Scientist: How does a nanobody grip a largely helical surface where greasy side chains lie among charged ones? The target is nitrogen regulatory protein P-II from Alphaproteobacteria.

Target sequence: MTTTTHRRRIEVLADEPLIPVIIRLAAEAGIIHYTLLPTLGGAGAHGRWRDDQLSGATAKVMFLAVTGPEHADAFIDRLAPLLESHHLMLMSSDVEVVRSRKFD

Starting nanobody: QVQLQESGGGLVQPGGSLRLSCAASGFTISKYYLYWVRQAPGEGREWVSVIDPDGTKKYYADSVKGRFTIARDNVKNTLYLLMDSLKSDDTAVYYCAALNVAATSKDERFHWGQGTQVTVSS

Modelled complex:
Amino acid sequence: MTTTTHRRRIEVLADEPLIPVIIRLAAEAGIIHYTLLPTLGGAGAHGRWRDDQLSGATAKVMFLAVTGPEHADAFIDRLAPLLESHHLMLMSSDVEVVRSRKFD
Amino acid sequence: QVQLQESGGGLVQPGGSLRLSCAASGFTISKYYLYWVRQAPGEGREWVSVIDPDGTKKYYADSVKGRFTIARDNVKNTLYLLMDSLKSDDTAVYYCAALNVAATSKDERFHWGQGTQVTVSS
Repeated sequence: MTTTTHRRRIEVLADEPLIPVIIRLAAEAGIIHYTLLPTLGGAGAHGRWRDDQLSGATAKVMFLAVTGPEHADAFIDRLAPLLESHHLMLMSSDVEVVRSRKFD
Repeated sequence: QVQLQESGGGLVQPGGSLRLSCAASGFTISKYYLYWVRQAPGEGREWVSVIDPDGTKKYYADSVKGRFTIARDNVKNTLYLLMDSLKSDDTAVYYCAALNVAATSKDERFHWGQGTQVTVSS
């Protein structure tokens, strides 16, 4: 049997040099568990990027966290003033986290 | 009366240098991350550089890395941007901003400056 828990999934796509600031803002909102996902490249409103491109484009990293609604809301509130000026893409979704209750 | 006021902008030729200052009043900068952000005509805002509260970590956008230097003086309550090897692409209004990540009040969390014009033209 499995159970599910309602959580918030937070994703922040950011220029790699800004990731340390994102981690600090998350910690202040109570989010201490996260995953960093490198990106191969993409295209957005501010141009294209790749992790090894020579065009001068900045590599982007995805900050991923699954947390409670209160911590997610606090983090979003802290990030909101930075969204345009830091070229951040912030996404929030409701998810169900599946856990196993099996014993071996 | 909280304020951030930029100064030191102006007209400069390509390859030239400028030093921007941002003076804070009504609050002390010591708990704040400090930012330079620029906006060219007809474009959105673009972060330029960030410095942490104690000045030990500095971050730069790739477009300015190696040419610009961010610095803070917590005693003088002032943020600086030293701009060398200026290009026409650096033409923009430059804003400073301050972020206290630990502030519980929105009024204390984020402050935005008024801007100073930098024009790089021959």

Colleague: Every structure and binding effect here is computed, with nothing measured. Numbering is sequential along each chain, without an antibody scheme.

Scientist: The binder's Y35, Y59 and V101 touch the target's H86, P20 and L25/E28, respectively, and V101's backbone hydrogen-bonds to target R78. What about Y35→I, Y59→F and V101→L?

Colleague: That variant ranks worse than the start, which stays our working design. No reliable pose emerges to show which swap matters.

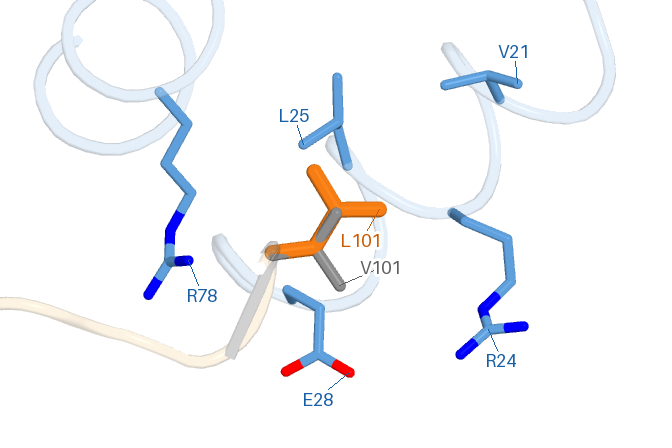
V101→L overlaid on the earlier pose near target V21, R24, L25, E28 and R78, with the old side chain gray, the new orange and the target's residues blue. Throughout, dashed lines are the polar contacts of just the one model drawn; some don't hold up in repeat predictions, and the text doesn't count them.

Scientist: And Y35→Q with R109→Q? CDR1's tyrosine rests against target H86, while CDR3's arginine salt-bridges target D77 but presses against R78.

Colleague: Predicted affinity increases, and both are kept. Q35 hydrogen-bonds to H86 and Q109 to D77's backbone, though binder K106 loses its D77 salt bridge. The new bonds or reduced repulsion from R78 could be responsible.

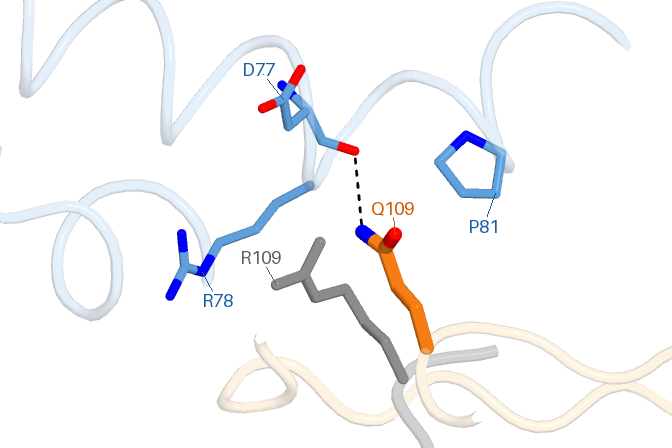
R109→Q beside target D77, R78 and P81.

Scientist: In CDR3, V101 touches target L25 and E28, A102 grazes E28 and R78, and F110 covers P81 and L82. What of V101→R, A102→E and F110→W?

Colleague: They rank far lower, with no dependable pose. Added charge and bulk may fit poorly around those leucines.

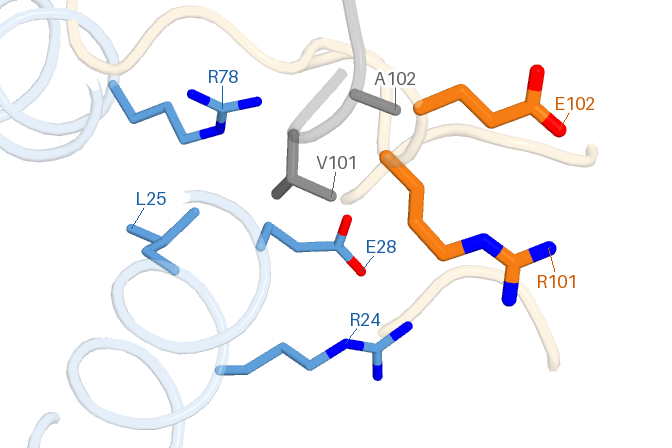
V101→R and A102→E overlaid on the earlier pose near target R24, L25, E28 and R78.

Scientist: What about Q35→I alone, replacing the glutamine bonded to target H86?

Colleague: It is predicted to diminish binding, so glutamine stays. Isoleucine still touches H86 but cannot supply that hydrogen bond, suggesting the histidine prefers a polar partner.

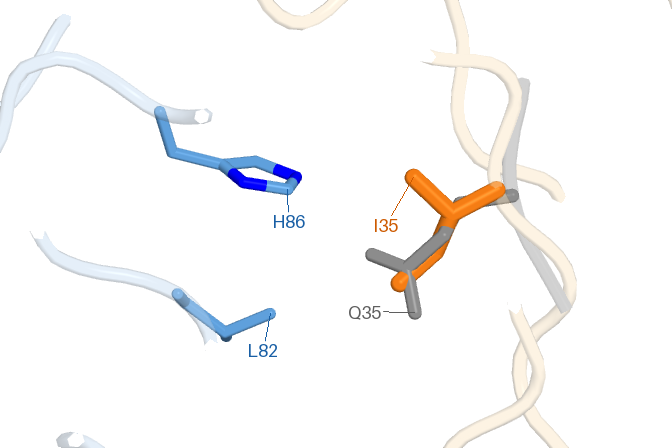
Q35→I beside target L82 and H86.

Scientist: And Y59→I with F110→P? CDR2's tyrosine now lies against target P20 and V21, the phenylalanine against P81 and L82.

Colleague: The calculation strongly disfavors the pair and cannot place it confidently. Losing both rings may cost packing, and proline could distort CDR3.

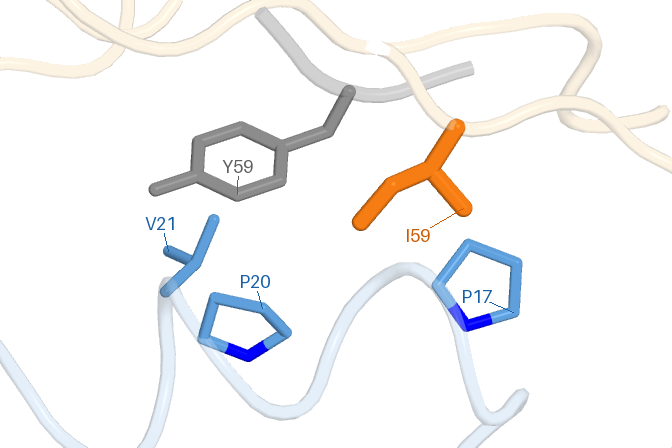
Y59→I beside target P17, P20 and V21.

Scientist: CDR1's Y33 leans on target R24 and hydrogen-bonds to it. What does Y33→Q do?

Colleague: It ranks about the same and is not adopted. Q33 only brushes target V21 and L25, but binder D52 gains a salt bridge to R24 and Q35 settles against H86, perhaps compensating.

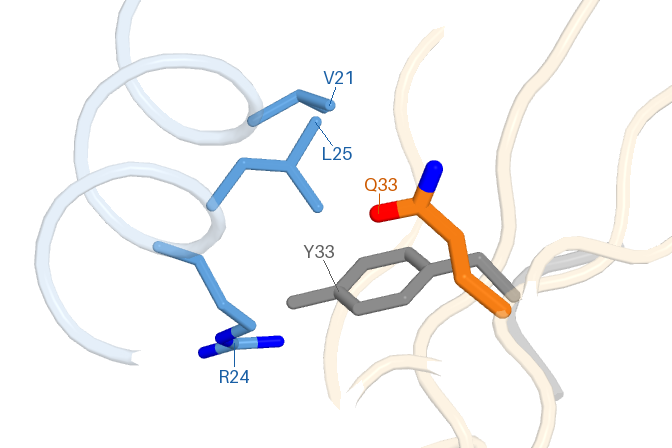
Y33→Q beside target V21, R24 and L25.

Scientist: How about V50→W with L99→V? CDR2's valine skims target L18, V21 and H86, while CDR3's leucine nestles against L25 and L82.

Colleague: Predicted affinity decreases sharply, and the pose is uncertain. Tryptophan may be too large, valine too short, or both.

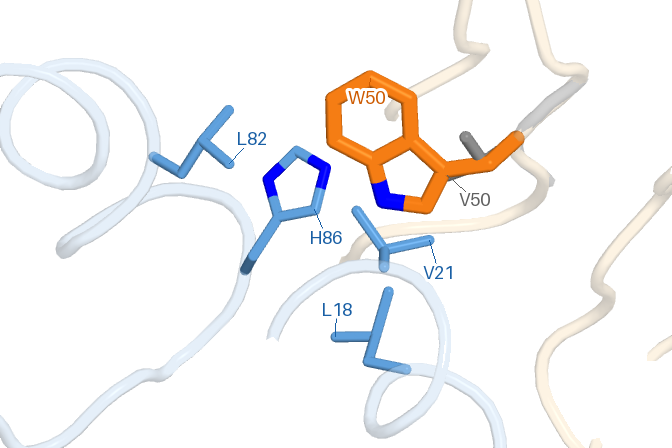
V50→W overlaid on the earlier pose near target L18, V21, L82 and H86.

Scientist: And Q35→Y with Q109→L, at the glutamines bonded to target H86 and D77's backbone?

Colleague: That ranks far worse, without a trustworthy pose. Leucine's side chain cannot hydrogen-bond, and tyrosine originally just rested on H86, so both polar links may be gone.

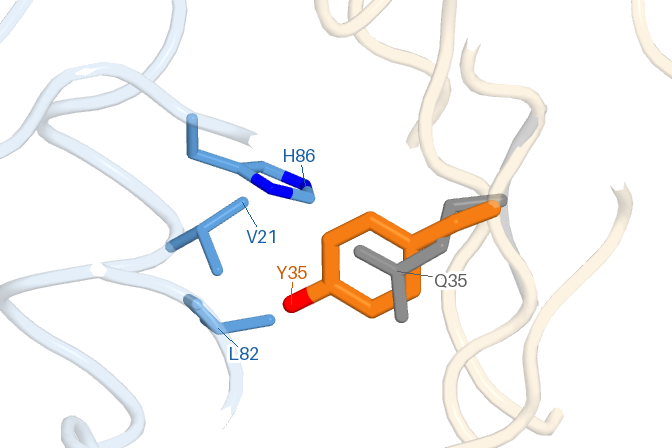
Q35→Y overlaid on the earlier pose near target V21, L82 and H86.

Scientist: CDR1's I29 has no consistent target contact. What happens with I29→F?

Colleague: It is predicted to boost binding and joins the working design. F29 makes no lasting contact either. Elsewhere, binder Q109 gains packing against target P81, and Y33 loses its bond to target R24. These contacts don't clearly explain the gain, though a shift in loop shape might.

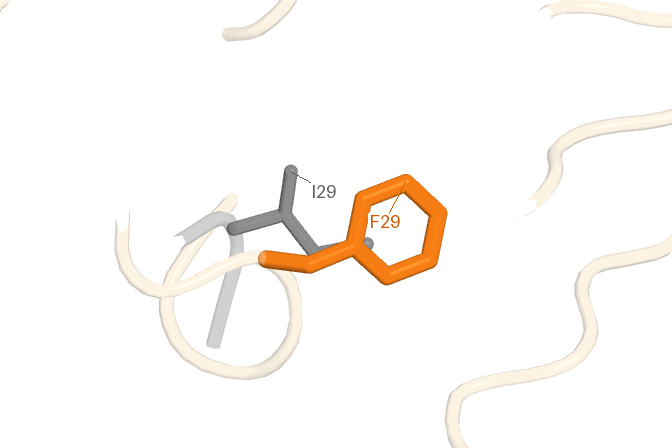
I29→F, with no target residue close enough to draw.

Scientist: What about A102→S, where alanine grazes target E28 and R78?

Colleague: Predicted affinity is essentially unchanged, so alanine stays. Serine hydrogen-bonds to E28, perhaps only repaying the cost of displacing water.

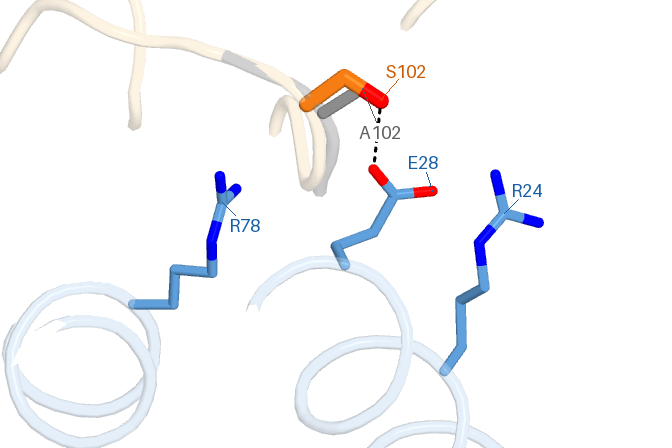
A102→S beside target R24, E28 and R78.

Scientist: And F110→L, at the ring covering target P81 and L82?

Colleague: It ranks about level and is not kept. Leucine retains only P81, and binder L99, Q109 and W112 lose packing against target L25, P81 and S85, respectively. A smaller hydrophobe apparently suffices, although the contacts don't explain why those losses cost so little.

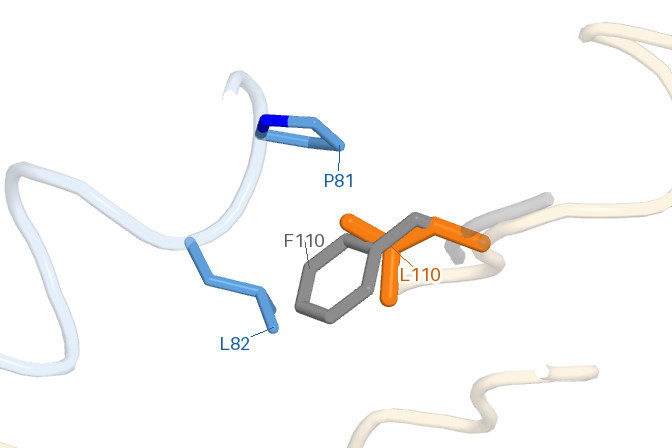
F110→L beside target P81 and L82.

Scientist: Suppose V50→Y, A102→S and T104→K come together. The valine skims target L18 and V21, the alanine grazes E28 and R78, and CDR3's threonine has no regular partner.

Colleague: The variant ranks higher, and all three carry forward. Y50 lies against target P17, L18 and V21 and hydrogen-bonds to the backbones of P17 and V21. S102 bonds to E28, while K104 makes no stable contact. Binder Y33 also replaces Y59 against V21. Since serine alone was neutral, tyrosine filling spare room is a plausible cause, but no variant isolates it.

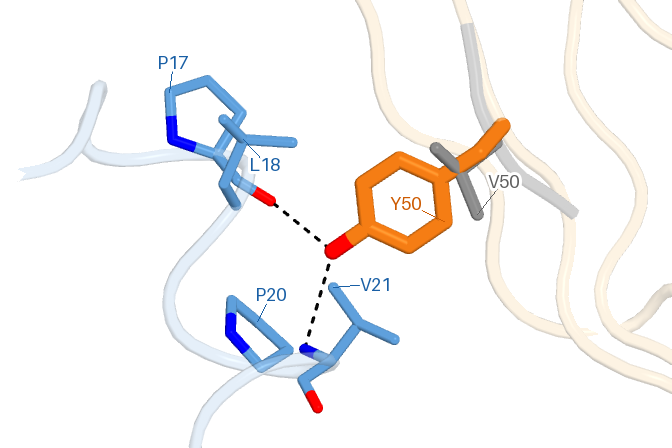
V50→Y beside target P17, L18, P20 and V21.

Scientist: What of Y33→Q, Y50→E and F110→L? Those rings meet target V21, the P17/L18/V21 patch and P81/L82, respectively.

Colleague: They rank far lower and yield no convincing pose. The swaps at 33 and 110 were individually neutral in earlier designs, so suspicion falls on glutamate facing a nonpolar patch, though the losses could compound.

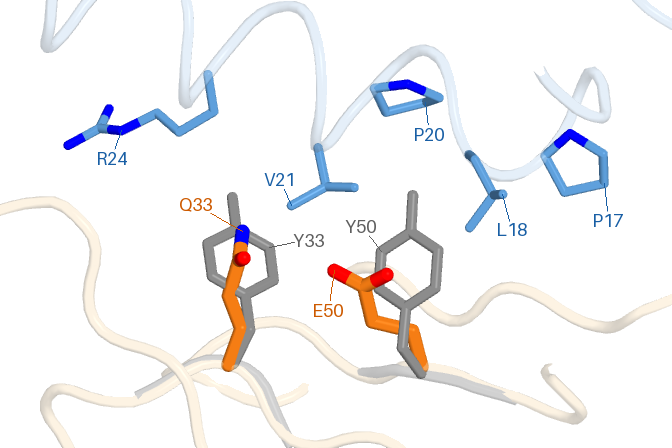
Y50→E and Y33→Q overlaid on the earlier pose near target P17, L18, P20, V21 and R24.

Scientist: And Y59→A, L99→F and S102→G? The tyrosine touches target P20, the leucine touches L25 and L82, and the serine bonds to E28.

Colleague: They are predicted to diminish binding greatly, leaving the pose unresolved. Phenylalanine may crowd the target's leucines while the other swaps strip away contacts.

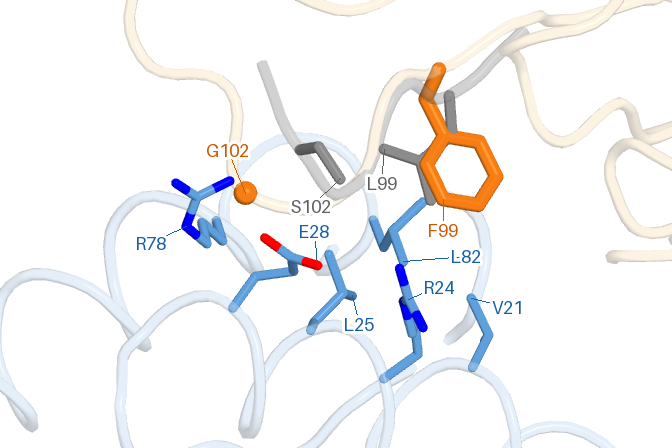
L99→F and S102→G overlaid on the earlier pose near target V21, R24, L25, E28, R78 and L82.

Scientist: How do Y33→R and Y59→L fare, replacing the rings on target V21 and P20?

Colleague: The pair ranks far worse, and the nanobody sits differently. R33 salt-bridges target D73 and touches I76 but approaches the positive R8, while L59 brushes target D77 and P81. The two tyrosines may together help hold the earlier orientation.

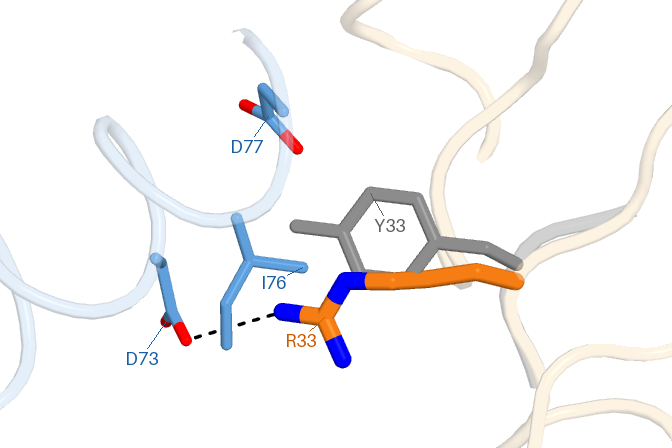
Y33→R near target D73, I76 and D77, with the old binder overlaid on the new pose.

Scientist: And L99→D alone, where leucine meets target L25 and L82?

Colleague: Predicted affinity decreases steeply, with no credible pose. Burying a carboxylate against two leucines is probably too costly.

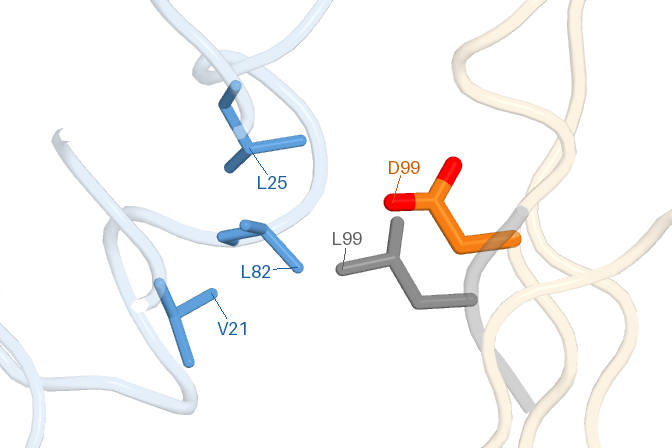
L99→D beside target V21, L25 and L82.

Scientist: Which design comes out best overall?

Colleague: The one carrying I29→F, Y35→Q, V50→Y, A102→S, T104→K and R109→Q. It ranks far better than the start, and its interface is confidently predicted.

Its sequence: QVQLQESGGGLVQPGGSLRLSCAASGFTFSKYYLQWVRQAPGEGREWVSYIDPDGTKKYYADSVKGRFTIARDNVKNTLYLLMDSLKSDDTAVYYCAALNVSAKSKDEQFHWGQGTQVTVSS

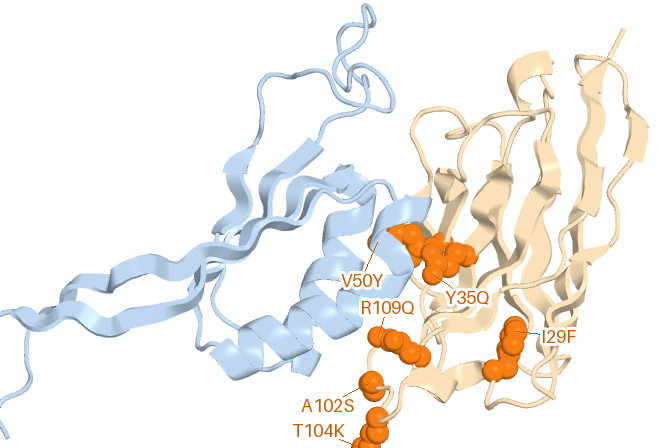
The final complex, with the target pale blue, the binder pale orange and side chains that differ from the start as orange spheres.

Scientist: So what does this target want from a binder?

Colleague: The predictions favor hydrophobic packing supported by neutral hydrogen-bonding groups. Single swaps support leucine over aspartate at 99, against target L25 and L82, and glutamine over isoleucine at 35, beside target H86. They also support phenylalanine at 29, outside the interface. Combined swaps suggest tyrosine at 50 for the target's P17/L18/V21 patch and glutamine at 109 near its D77 and R78.

The framework contributes contacts too, with W47 meeting target D15, P17, L18, S85 and H86, though no variant tests it. Binder Y59 and V101 appear worth keeping, but they change only alongside other residues. There is some latitude for glutamine at 33, leucine at 110, and alanine or serine at 102.

The predictions argue against charge facing the nonpolar patches, most clearly at 99. More tentatively, they disfavor resizing L99 or removing several interface rings at once.